The site on this bacterial antibiotic biosynthesis monooxygenase poses a problem of mixed chemistry. Its largely helical surface sets leucine, isoleucine and methionine side chains among arginines and acidic residues. A binder has to cover the nonpolar groups while leaving their charged neighbours with either water or a suitable partner.

Target sequence: MIGCGLLIRVHARPGREHDVEGFLREGCALVEDEVGTAAWIALRVNCTTFGAFVAFAAEEDRRAHLMGRLTTALLDRSDELFVRPPTIERVDVLGAKLPEAGKRLSHLGDLGY

The binder is an antibody Fv, numbered sequentially along each chain.

Starting design: VH: QVQLQESGPGLVKPSETLSLTCTVSGFSPGFVQVHWVRQAPGKGLEWLGVIGLLDVTAYNTPFTSRLTISVDTSKNQFSLKLSSVTAADTAVYYCARIREYAFDHWGQGTLVTVSS VL: EIVLTQSPDFQSVTPKEKVTITCRASQSIGSNFHWYQQKPDQSPKLLIKHASTLVSGIPSRFSGSGSGTDFTLTINSLEAEDAATYYCQQKNYAIATFGQGTKLEIK

Folding the sequences together gives this model.
């Protein structure tokens, strides 16, 4: 059950927009071994502004993520990639609809629609 | 240029609290993390802990009940408090910056002696 | 918890010799493995990052290798200035650990 999350927003330095996008695309690999991270959703808001939503069952899982590989990598590259520090906010999750654990979304054509 | 400077009292009495400050320049605390490491005389390096985003801390297991690490980003300062000290806490205390997973810059260290 | 065990603890060496220091991890680790040099009364200095990448400004006689659980620091032709204590370090997420150190002295 999803109970809490993180809202992340980053602002790319001029000329680093593709590097920020690449970092976020690879972020799934950095969290793949985090048992307590239920969802990682990377976002492009506009050509210079990017973000992510990360979802957890409990606060202890969120704490572990904040000290994990993705967060460490984000901080390690922050002044290289971003014009200002990332904005990261703790949020309570009021509701969620996600696929069942272990299932992947398929294109509707693959399901015979 | 990147600089880290530890400061604090050189002598602390047993059972009291050791308090140190690491002042940083040449980078923003909001962009990188600063860790604390100590070295007892004639001994090896011992990692103590770090404060990360949203004030989340990670401490080396033996210190979890006694150690408090904090940051004041407006002053570019990291602080360490170690309570209930004994002679075993006599050491040189370093703050160090992580970049690309390695400690690439270290302060000069400050010796803290725990003695009556 | 990952424990790093260095070997040897101490070595007395002759200039121009090849010196090898090993660091063994208690479990397999990734590329977050690094070597430091510390001279007496000085702060540690990063020598090699990510097991094998030589840091800018460090003499080419230093090299690192290894993966998994077994890592090696090599000084190909020892100089008198290389007398120091050497530490390995790994980082597992936020948690860092150091080996116990290897002290090199000149004969």
């Amino acid at each position: 059950m999803i109970g809490c999350g993180l809202l992340i927003r980053v602002h790319a330095r001029p000329g680093r927009e593709h590097d920020v996008e690449g970092f976020l695309r690879e972020g799934c690999a950095l969290v793949e071994d985090e048992v307590g991270t239920a969802a990682w959703i990377a976002l492009r808001v506009n050509c210079t502004t990017f973000g992510a939503f990360v979802a957890f069952a409990a606060e202890e899982d969120r704490r572990a993520h904040l000290m994990g590989r993705l967060t460490t990598a984000l901080l390690d590259r922050s002044d290289e990639l971003f014009v200002r520090p990332p904005t990261i906010e703790r949020v309570d999750v009021l509701g969620a609809k996600l696929p069942e654990a272990g299932k992947r979304l398929s294109h509707l054509g693959d399901l015979g629609y | 240029q990147v600089q880290l400077q530890e400061s604090g009292p050189g002598l602390v009495k047993p059972s009291e609290t050791l308090s140190l400050t690491c002042t940083v320049s040449g980078f923003s605390p909001g962009f990188v993390q600063v860790h604390w490491v100590r070295q007892a005389p004639g001994k090896g390096l011992e990692w103590l802990g770090v404060i990360g985003l949203l004030d989340v801390t990670a401490y080396n297991t033996p210190f979890t009940s006694r150690l408090t690490i904090s940051v004041d980003t407006s002053k570019n300062q990291f602080s360490l408090k170690l309570s209930s000290v004994t002679a075993a806490d006599t050491a040189v205390y370093y703050c160090a910056r992580i970049r690309e997973y390695a400690f690439d810059h270290w302060g000069q260290g400050t010796l803290v002696t725990v003695s009556s | 918890e990952i424990v790093l065990t260095q070997s040897p603890d101490f070595q007395s060496v002759t200039p121009k010799e090849k010196v090898t220091i090993t660091c063994r991890a208690s479990q397999s680790i990734g590329s977050n493995f690094h070597w430091y040099q510390q001279k007496p009364d000085q702060s540690p200095k990063l020598l090699i990052k990510h097991a094998s990448t030589l840091v800018s400004g460090i003499p080419s006689r230093f090299s690192g290798s290894g993966s998994g659980t077994d890592f090696t620091l090599t000084i190909n032709s020892l100089e008198a200035e290389d007398a120091a204590t050497y530490y390995c370090q790994q980082k597992n997420y936020a948690i860092a650990t150091f080996g116990q150190g290897t002290k090199l002295e000149i004969k």

All structures and binding outcomes described here come from a model, and none has been measured. Each round is compared with the reference, meaning the best design so far.

## Round 1: heavy-chain 54, light-chain 91

Changing heavy-chain leucine 54 to isoleucine and light-chain lysine 91 to aspartate is computed to be unfavorable. In the starting design, heavy-chain Leu54 in CDR-H2 rests against target Leu66, Ile88 and Arg90, and its backbone hydrogen bonds to that arginine. Light-chain Lys91 in CDR-L3 only grazes target Thr72.

The variant cannot be placed reliably on the target, so contacts cannot tell us whether altered branching or reversed charge is responsible. The starting design remains the reference.

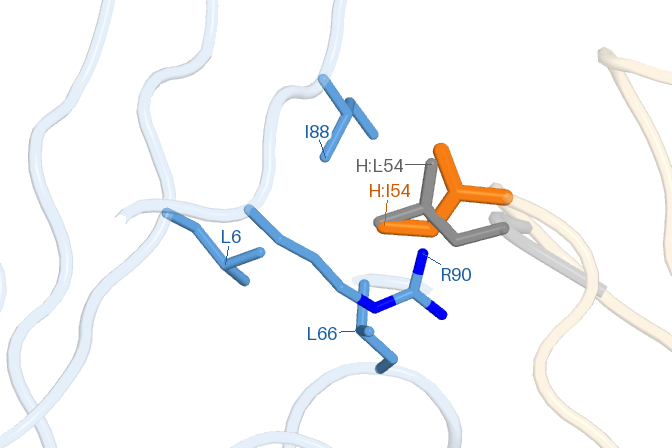
Heavy-chain leucine 54 to isoleucine is shown with target Leu6, Leu66, Ile88 and Arg90, the old side chain in gray, the new in orange and the target residues in blue. These views use one predicted model apiece and draw its polar contacts as dashes; the text follows the consensus of the predictions, so the two can differ.

## Round 2: heavy-chain 99, light-chain 92

Heavy-chain arginine 99 to lysine, together with light-chain asparagine 92 to aspartate, is computed to be favorable. In CDR-H3, Arg99 forms a salt bridge with target Asp79, whereas Lys99 hydrogen bonds to the backbone of target Asp76. In CDR-L3, Asn92 has no stable partner, while Asp92 brings a negative charge just within reach of target Arg69.

The backbones of heavy-chain Thr57 and Glu100 gain hydrogen bonds to target Arg63 and Asp76, respectively. Heavy-chain Leu53 picks up target Leu66, although light-chain Tyr93 loses its packing against target Arg69. The benefit may come from this wider adjustment, and neither edit can be credited alone. Both carry forward.

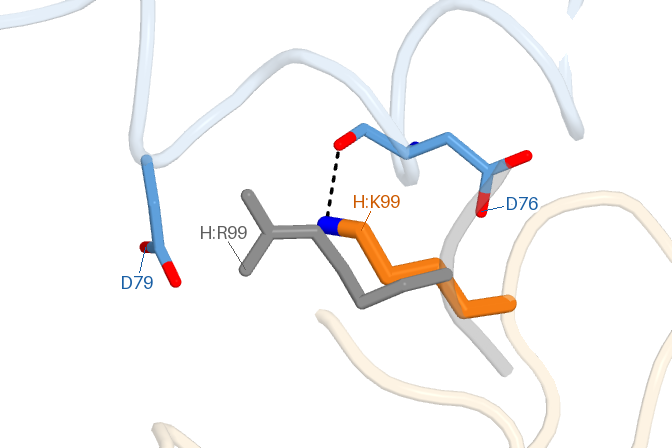
Heavy-chain arginine 99 to lysine is shown with target Asp76 and Asp79.

## Round 3: heavy-chain 52, light-chain 92

The edits are heavy-chain glycine 52 to threonine and light-chain aspartate 92 to leucine, and the computed result is unfavorable. Gly52 in CDR-H2 brushes target Met67, while threonine brushes target Leu66 and Leu75. Light-chain Leu92 stays marginally in touch with target Arg69 but cannot complement its charge.

Heavy-chain Leu53 and Glu100 lose the contacts just gained, while light-chain Tyr93 returns to target Arg69. Either added bulk or lost charge could be the cause, and neither edit is kept.

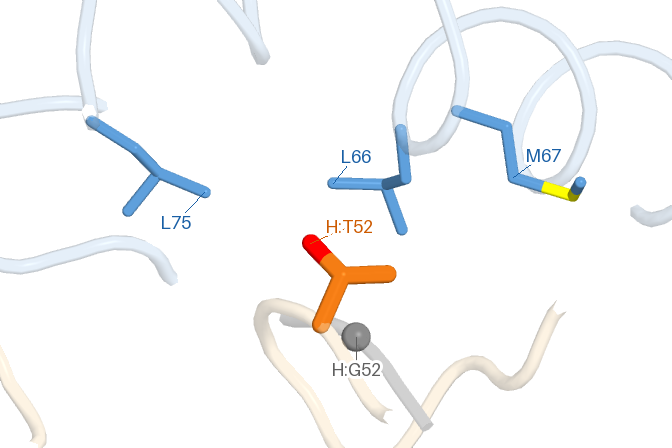
Heavy-chain glycine 52 to threonine is shown with target Leu66, Met67 and Leu75.

## Round 4: heavy-chain 98

Heavy-chain isoleucine 98 to glutamine is computed to be strongly favorable. This CDR-H3 residue makes only glancing contact, with target Asp76 before the edit and target Thr72 after it. Heavy-chain Phe31 also loses its packing against target Pro86.

These contacts do not explain so large a gain. Possibly an amide suits these polar surroundings better than a branched hydrocarbon does. Gln98 joins the reference.

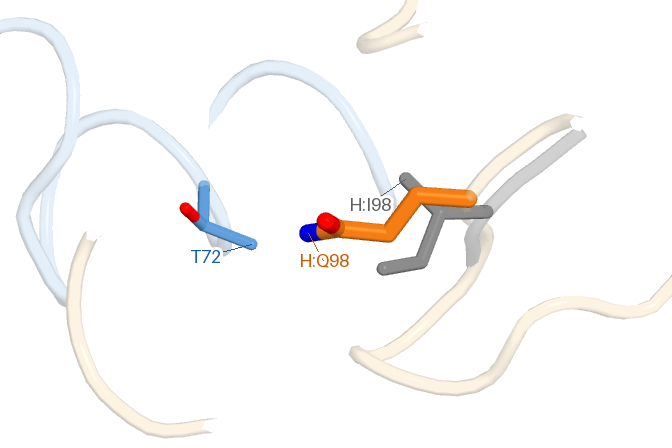
Heavy-chain isoleucine 98 to glutamine is shown with target Thr72.

## Round 5: heavy-chain 56 and 101

Two heavy-chain edits, valine 56 to tyrosine and tyrosine 101 to glutamine, are computed to be strongly unfavorable. Val56 in CDR-H2 nestles against target Arg63, Leu66 and Met67. Tyrosine trades Met67 for target Arg90 and hydrogen bonds to target Glu59. In CDR-H3, Tyr101 lies against target Arg69 and Thr72, while glutamine offers just a hydrogen bond to Thr72.

Light-chain Tyr93 gains target Glu34, but heavy-chain Leu53 loses target Leu66. The new hydrogen bonds apparently fail to repay the lost packing, and the reference stands.

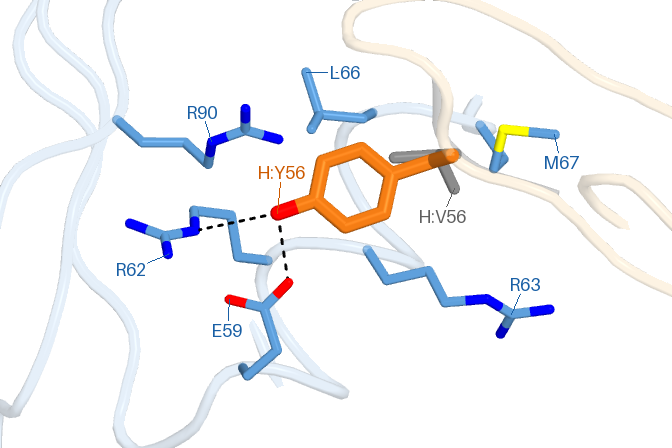
Heavy-chain valine 56 to tyrosine is shown with target Glu59, Arg62, Arg63, Leu66, Met67 and Arg90.

## Round 6: heavy-chain 56 and 57

With heavy-chain valine 56 to glutamate and threonine 57 to tyrosine, the computed outcome is strongly unfavorable. Glu56 forms salt bridges with target Arg63 and Arg90 but no longer covers target Met67. Tyr57 loses threonine's backbone hydrogen bond to Arg63 and only skims Arg63 and Met67. Heavy-chain Tyr101 gains a hydrogen bond to the backbone of target Arg69.

Salt bridges must repay the cost of stripping water from their charges. Both replacements for Val56 also give up Met67, which suggests that this packing matters, though neither is tested alone. The edits are dropped.

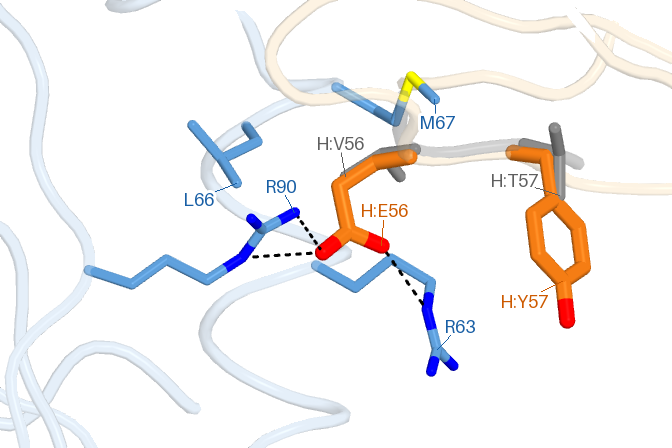
Heavy-chain valine 56 to glutamate and threonine 57 to tyrosine are shown with target Arg63, Leu66, Met67 and Arg90.

## Round 7: light-chain 91

Light-chain lysine 91 to valine is computed to be about neutral. Neither side chain holds a lasting contact with the target. Elsewhere, heavy-chain Phe31 meets target Pro86, heavy-chain Leu53 meets target Thr71, and heavy-chain Gln33 hydrogen bonds to target Thr72. Extra contacts therefore need not improve predicted binding. The reference keeps its lysine.

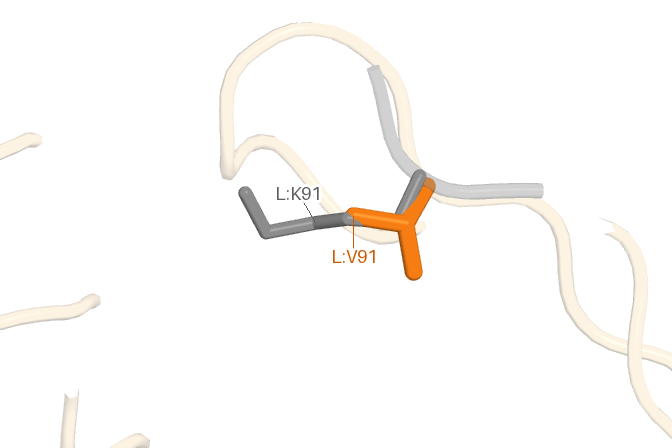
Light-chain lysine 91 to valine is shown, with no target residue near enough to draw.

## Round 8: heavy-chain 53

On its own, heavy-chain leucine 53 to tyrosine is computed to be strongly unfavorable. This CDR-H2 leucine fits among target Leu66, Leu75 and Ile88, a nonpolar patch spanning helix and strand. Tyrosine keeps the latter two but loses Leu66. A long, flat ring with a polar tip probably fits the patch less well than a compact aliphatic group. Leu53 stays.

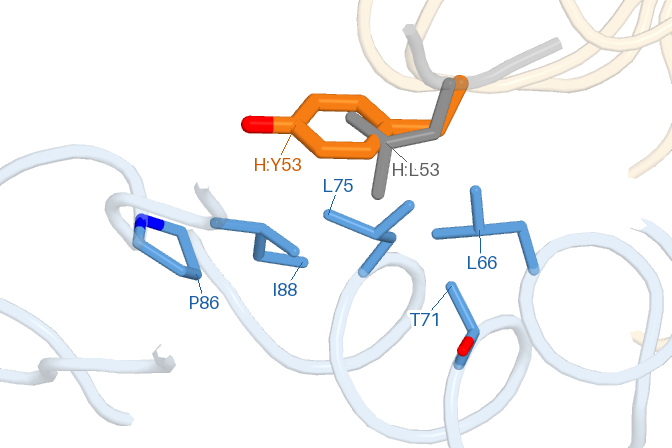
Heavy-chain leucine 53 to tyrosine is shown with target Leu66, Thr71, Leu75, Pro86 and Ile88.

## Round 9: heavy-chain 52 and 54

Pairing heavy-chain glycine 52 to aspartate with leucine 54 to methionine is computed to be highly unfavorable. In the reference, Gly52 sits at the edge of target Met67, while Leu54 lies against target Leu66 and Arg90 and keeps its backbone hydrogen bond.

No dependable bound structure emerges for the variant. A charge beside nonpolar surface and a more flexible side chain are both plausible costs, but they cannot be separated. Neither edit is retained.

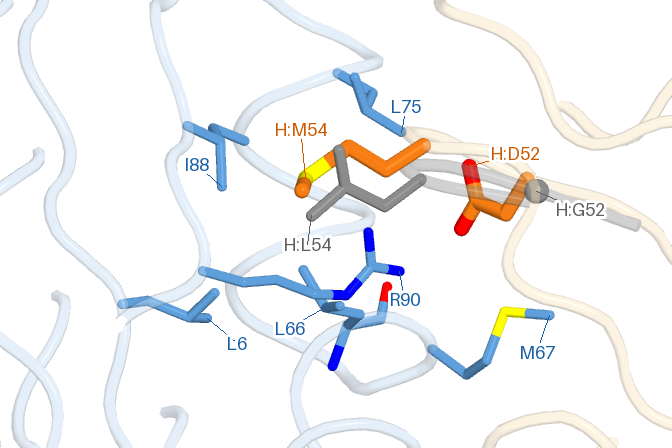
Heavy-chain leucine 54 to methionine and glycine 52 to aspartate are shown with target Leu6, Leu66, Met67, Leu75, Ile88 and Arg90.

## Round 10: heavy-chain 57, light-chain 92

Heavy-chain threonine 57 to serine and light-chain aspartate 92 to proline are together computed to be unfavorable. Serine preserves the backbone hydrogen bond to target Arg63, and neither residue at light-chain 92 contacts the target consistently here.

The contacts leave the loss unexplained. Proline may constrain CDR-L3, or the missing charge or threonine methyl group may matter. The reference is unchanged.

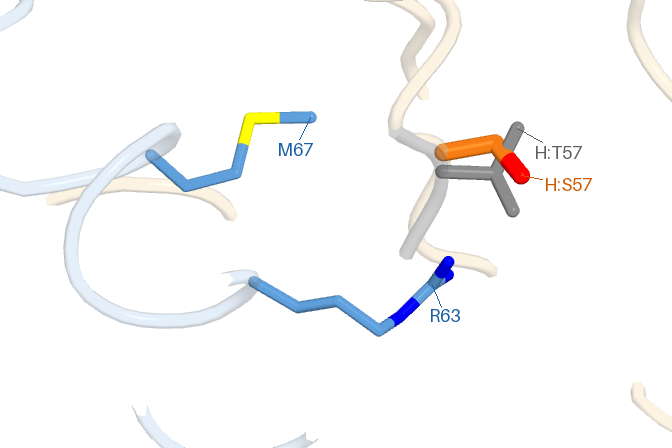
Heavy-chain threonine 57 to serine is shown with target Arg63 and Met67.

## Round 11: heavy-chain 51 and 57

For heavy-chain isoleucine 51 to aspartate plus threonine 57 to valine, the computed effect is strongly unfavorable. Ile51 in CDR-H2 has a faint contact with target Met67 that aspartate lacks, and Val57 retains the backbone bond to target Arg63.

So little changes at the interface that the cost may lie within the antibody, where a charge replacing a hydrophobic residue could unsettle the loop. Both edits are discarded.

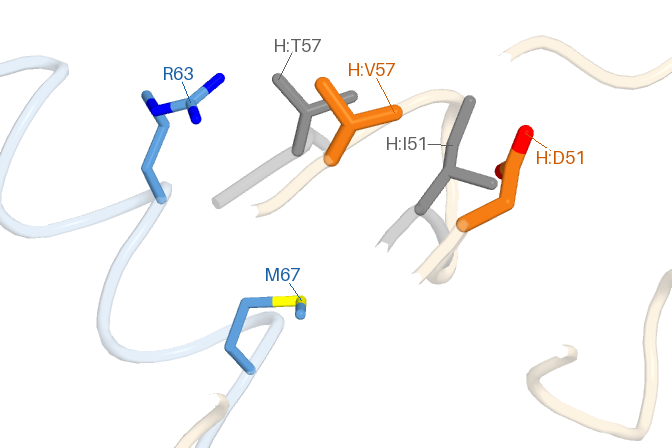
Heavy-chain threonine 57 to valine and isoleucine 51 to aspartate are shown with target Arg63 and Met67.

## Round 12: heavy-chain 51, light-chain 94

Changing heavy-chain isoleucine 51 to tyrosine and light-chain alanine 94 to arginine is computed to be very unfavorable. Tyr51 loses the slight contact with target Met67, while CDR-L3 position 94 leans on that methionine as either alanine or arginine.

The contacts offer little explanation. Tyrosine may distort CDR-H2, or arginine may be costly on a surface already rich in arginines. The reference holds.

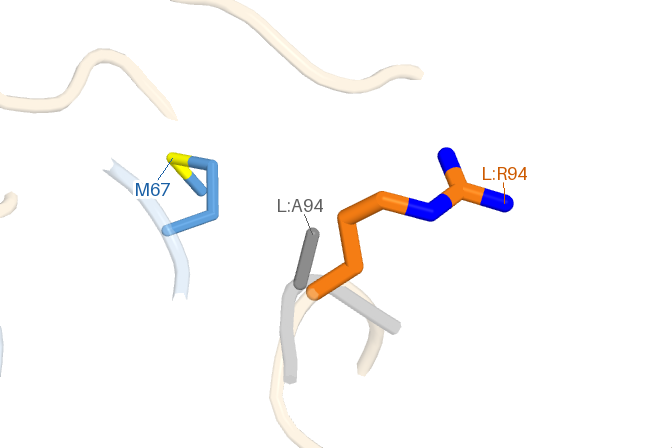
Light-chain alanine 94 to arginine is shown with target Met67.

## Round 13: heavy-chain 52 and 53

Heavy-chain glycine 52 to histidine comes with leucine 53 to glutamate, and the pair is computed to be strongly unfavorable. The edits add bulk near target Met67 and put a charge where leucine covers target Leu66, Leu75 and Ile88.

The variant's placement is uncertain, so crowding and charge burial remain inferences. Both edits are left behind.

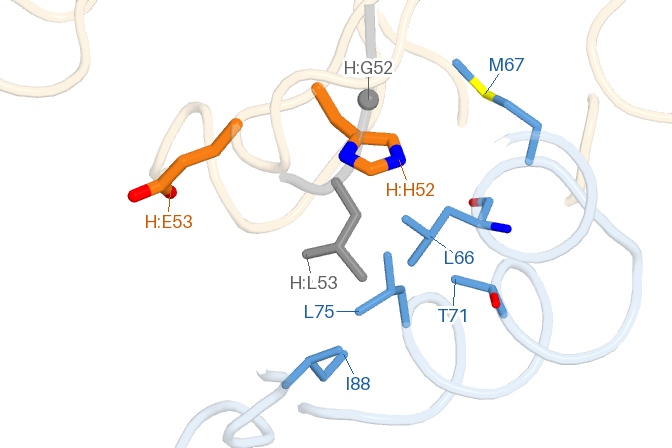
Heavy-chain leucine 53 to glutamate and glycine 52 to histidine are overlaid on the earlier design's pose, with target Leu66, Met67, Thr71, Leu75 and Ile88.

## Round 14: heavy-chain 28

Heavy-chain serine 28 to aspartate is computed to be favorable. Ser28 in CDR-H1 has no regular target partner, and aspartate only just reaches target Pro85. Heavy-chain Phe31 and Leu53 gain packing against target Pro86 and Thr71, respectively.

Both gains also appear in the neutral round 7, so they are a doubtful explanation. An effect of charge or loop shape is possible. Asp28 enters the reference.

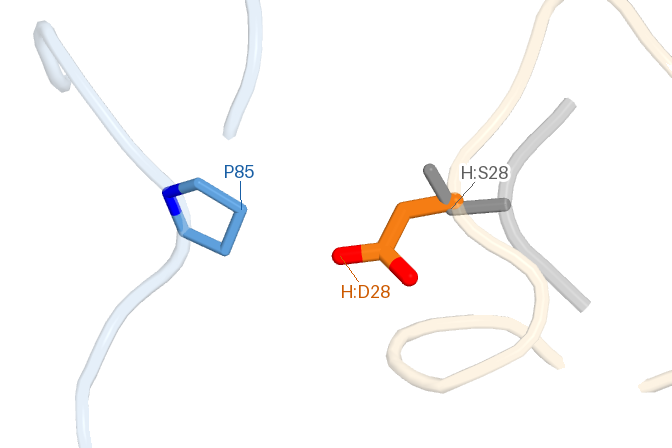
Heavy-chain serine 28 to aspartate is shown with target Pro85.

## Round 15: light-chain 91 and 94

Light-chain lysine 91 to valine, now with alanine 94 to glycine, is computed to be favorable. Position 91 still makes no persistent target contact. Where Ala94 rests against target Met67, Gly94 forms a hydrogen bond with it, backbone to backbone. Light-chain Tyr93 gains a hydrogen bond to target Glu34, and heavy-chain Gln33 bonds to target Thr72 and settles against target Leu75.

Because Val91 alone is neutral on an earlier reference, glycine is the likelier contributor, perhaps by letting the backbone approach more closely, though the edits may cooperate. Both are kept.

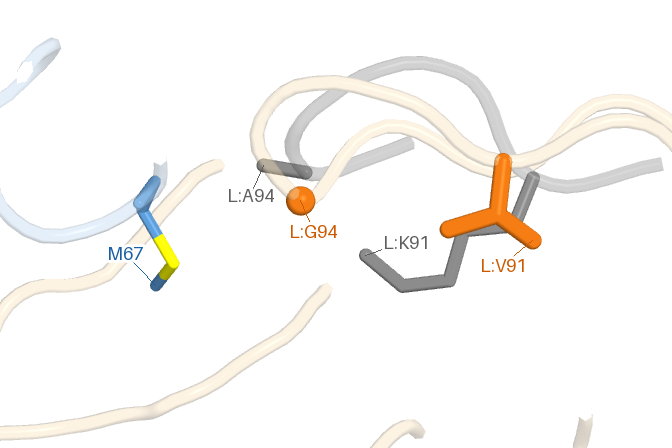
Light-chain alanine 94 to glycine and lysine 91 to valine are shown with target Met67.

## What the predictions favor

The round 15 design is the best overall, computed to be far more favorable than the start, with a confidently predicted interface. It carries heavy-chain Asp28, Gln98 and Lys99 and light-chain Val91, Asp92 and Gly94.

Final design: VH: QVQLQESGPGLVKPSETLSLTCTVSGFDPGFVQVHWVRQAPGKGLEWLGVIGLLDVTAYNTPFTSRLTISVDTSKNQFSLKLSSVTAADTAVYYCARQKEYAFDHWGQGTLVTVSS VL: EIVLTQSPDFQSVTPKEKVTITCRASQSIGSNFHWYQQKPDQSPKLLIKHASTLVSGIPSRFSGSGSGTDFTLTINSLEAEDAATYYCQQVDYGIATFGQGTKLEIK

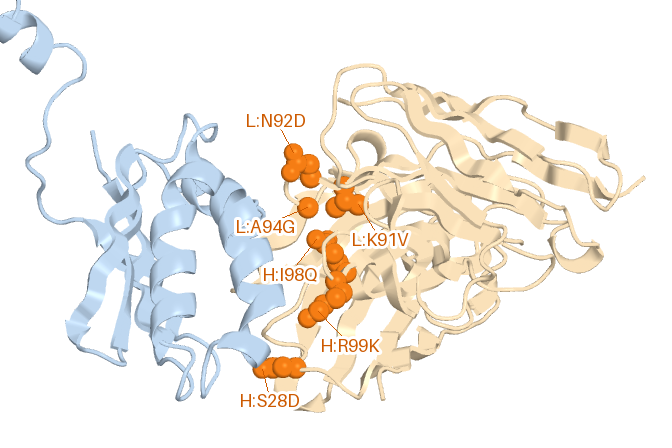
The whole final complex is shown with the target in pale blue, the binder in pale orange and the side chains that differ from the start as orange spheres.

The predictions favor compact aliphatic side chains in CDR-H2. Heavy-chain Val50, Leu53, Leu54 and Val56 together cover target Leu66, Met67, Leu75 and Ile88 and the flanking Arg63 and Arg90. The aromatic heavy-chain Phe31 extends this cover to target Ser78 and Pro86.

Around that core, they favor polar groups. Heavy-chain Gln33 hydrogen bonds to target Thr72, and heavy-chain Lys99 and Glu100 to target Asp76. In the final complex, light-chain Asp92 forms a salt bridge with target Arg69, while light-chain Tyr93 and Gly94 hydrogen bond to target Glu34 and Met67, respectively. Heavy-chain Gln98 and Asp28 each help despite minimal contact.

The clearest thing to avoid is tyrosine at heavy-chain 53. Paired edits also argue, less directly, against replacing heavy-chain Ile51, Gly52, Leu54 or Thr57, and against bulk or charge at heavy-chain 56 and light-chain 94. In these predictions, a new salt bridge or hydrogen bond is a poor trade for CDR-H2's close nonpolar fit.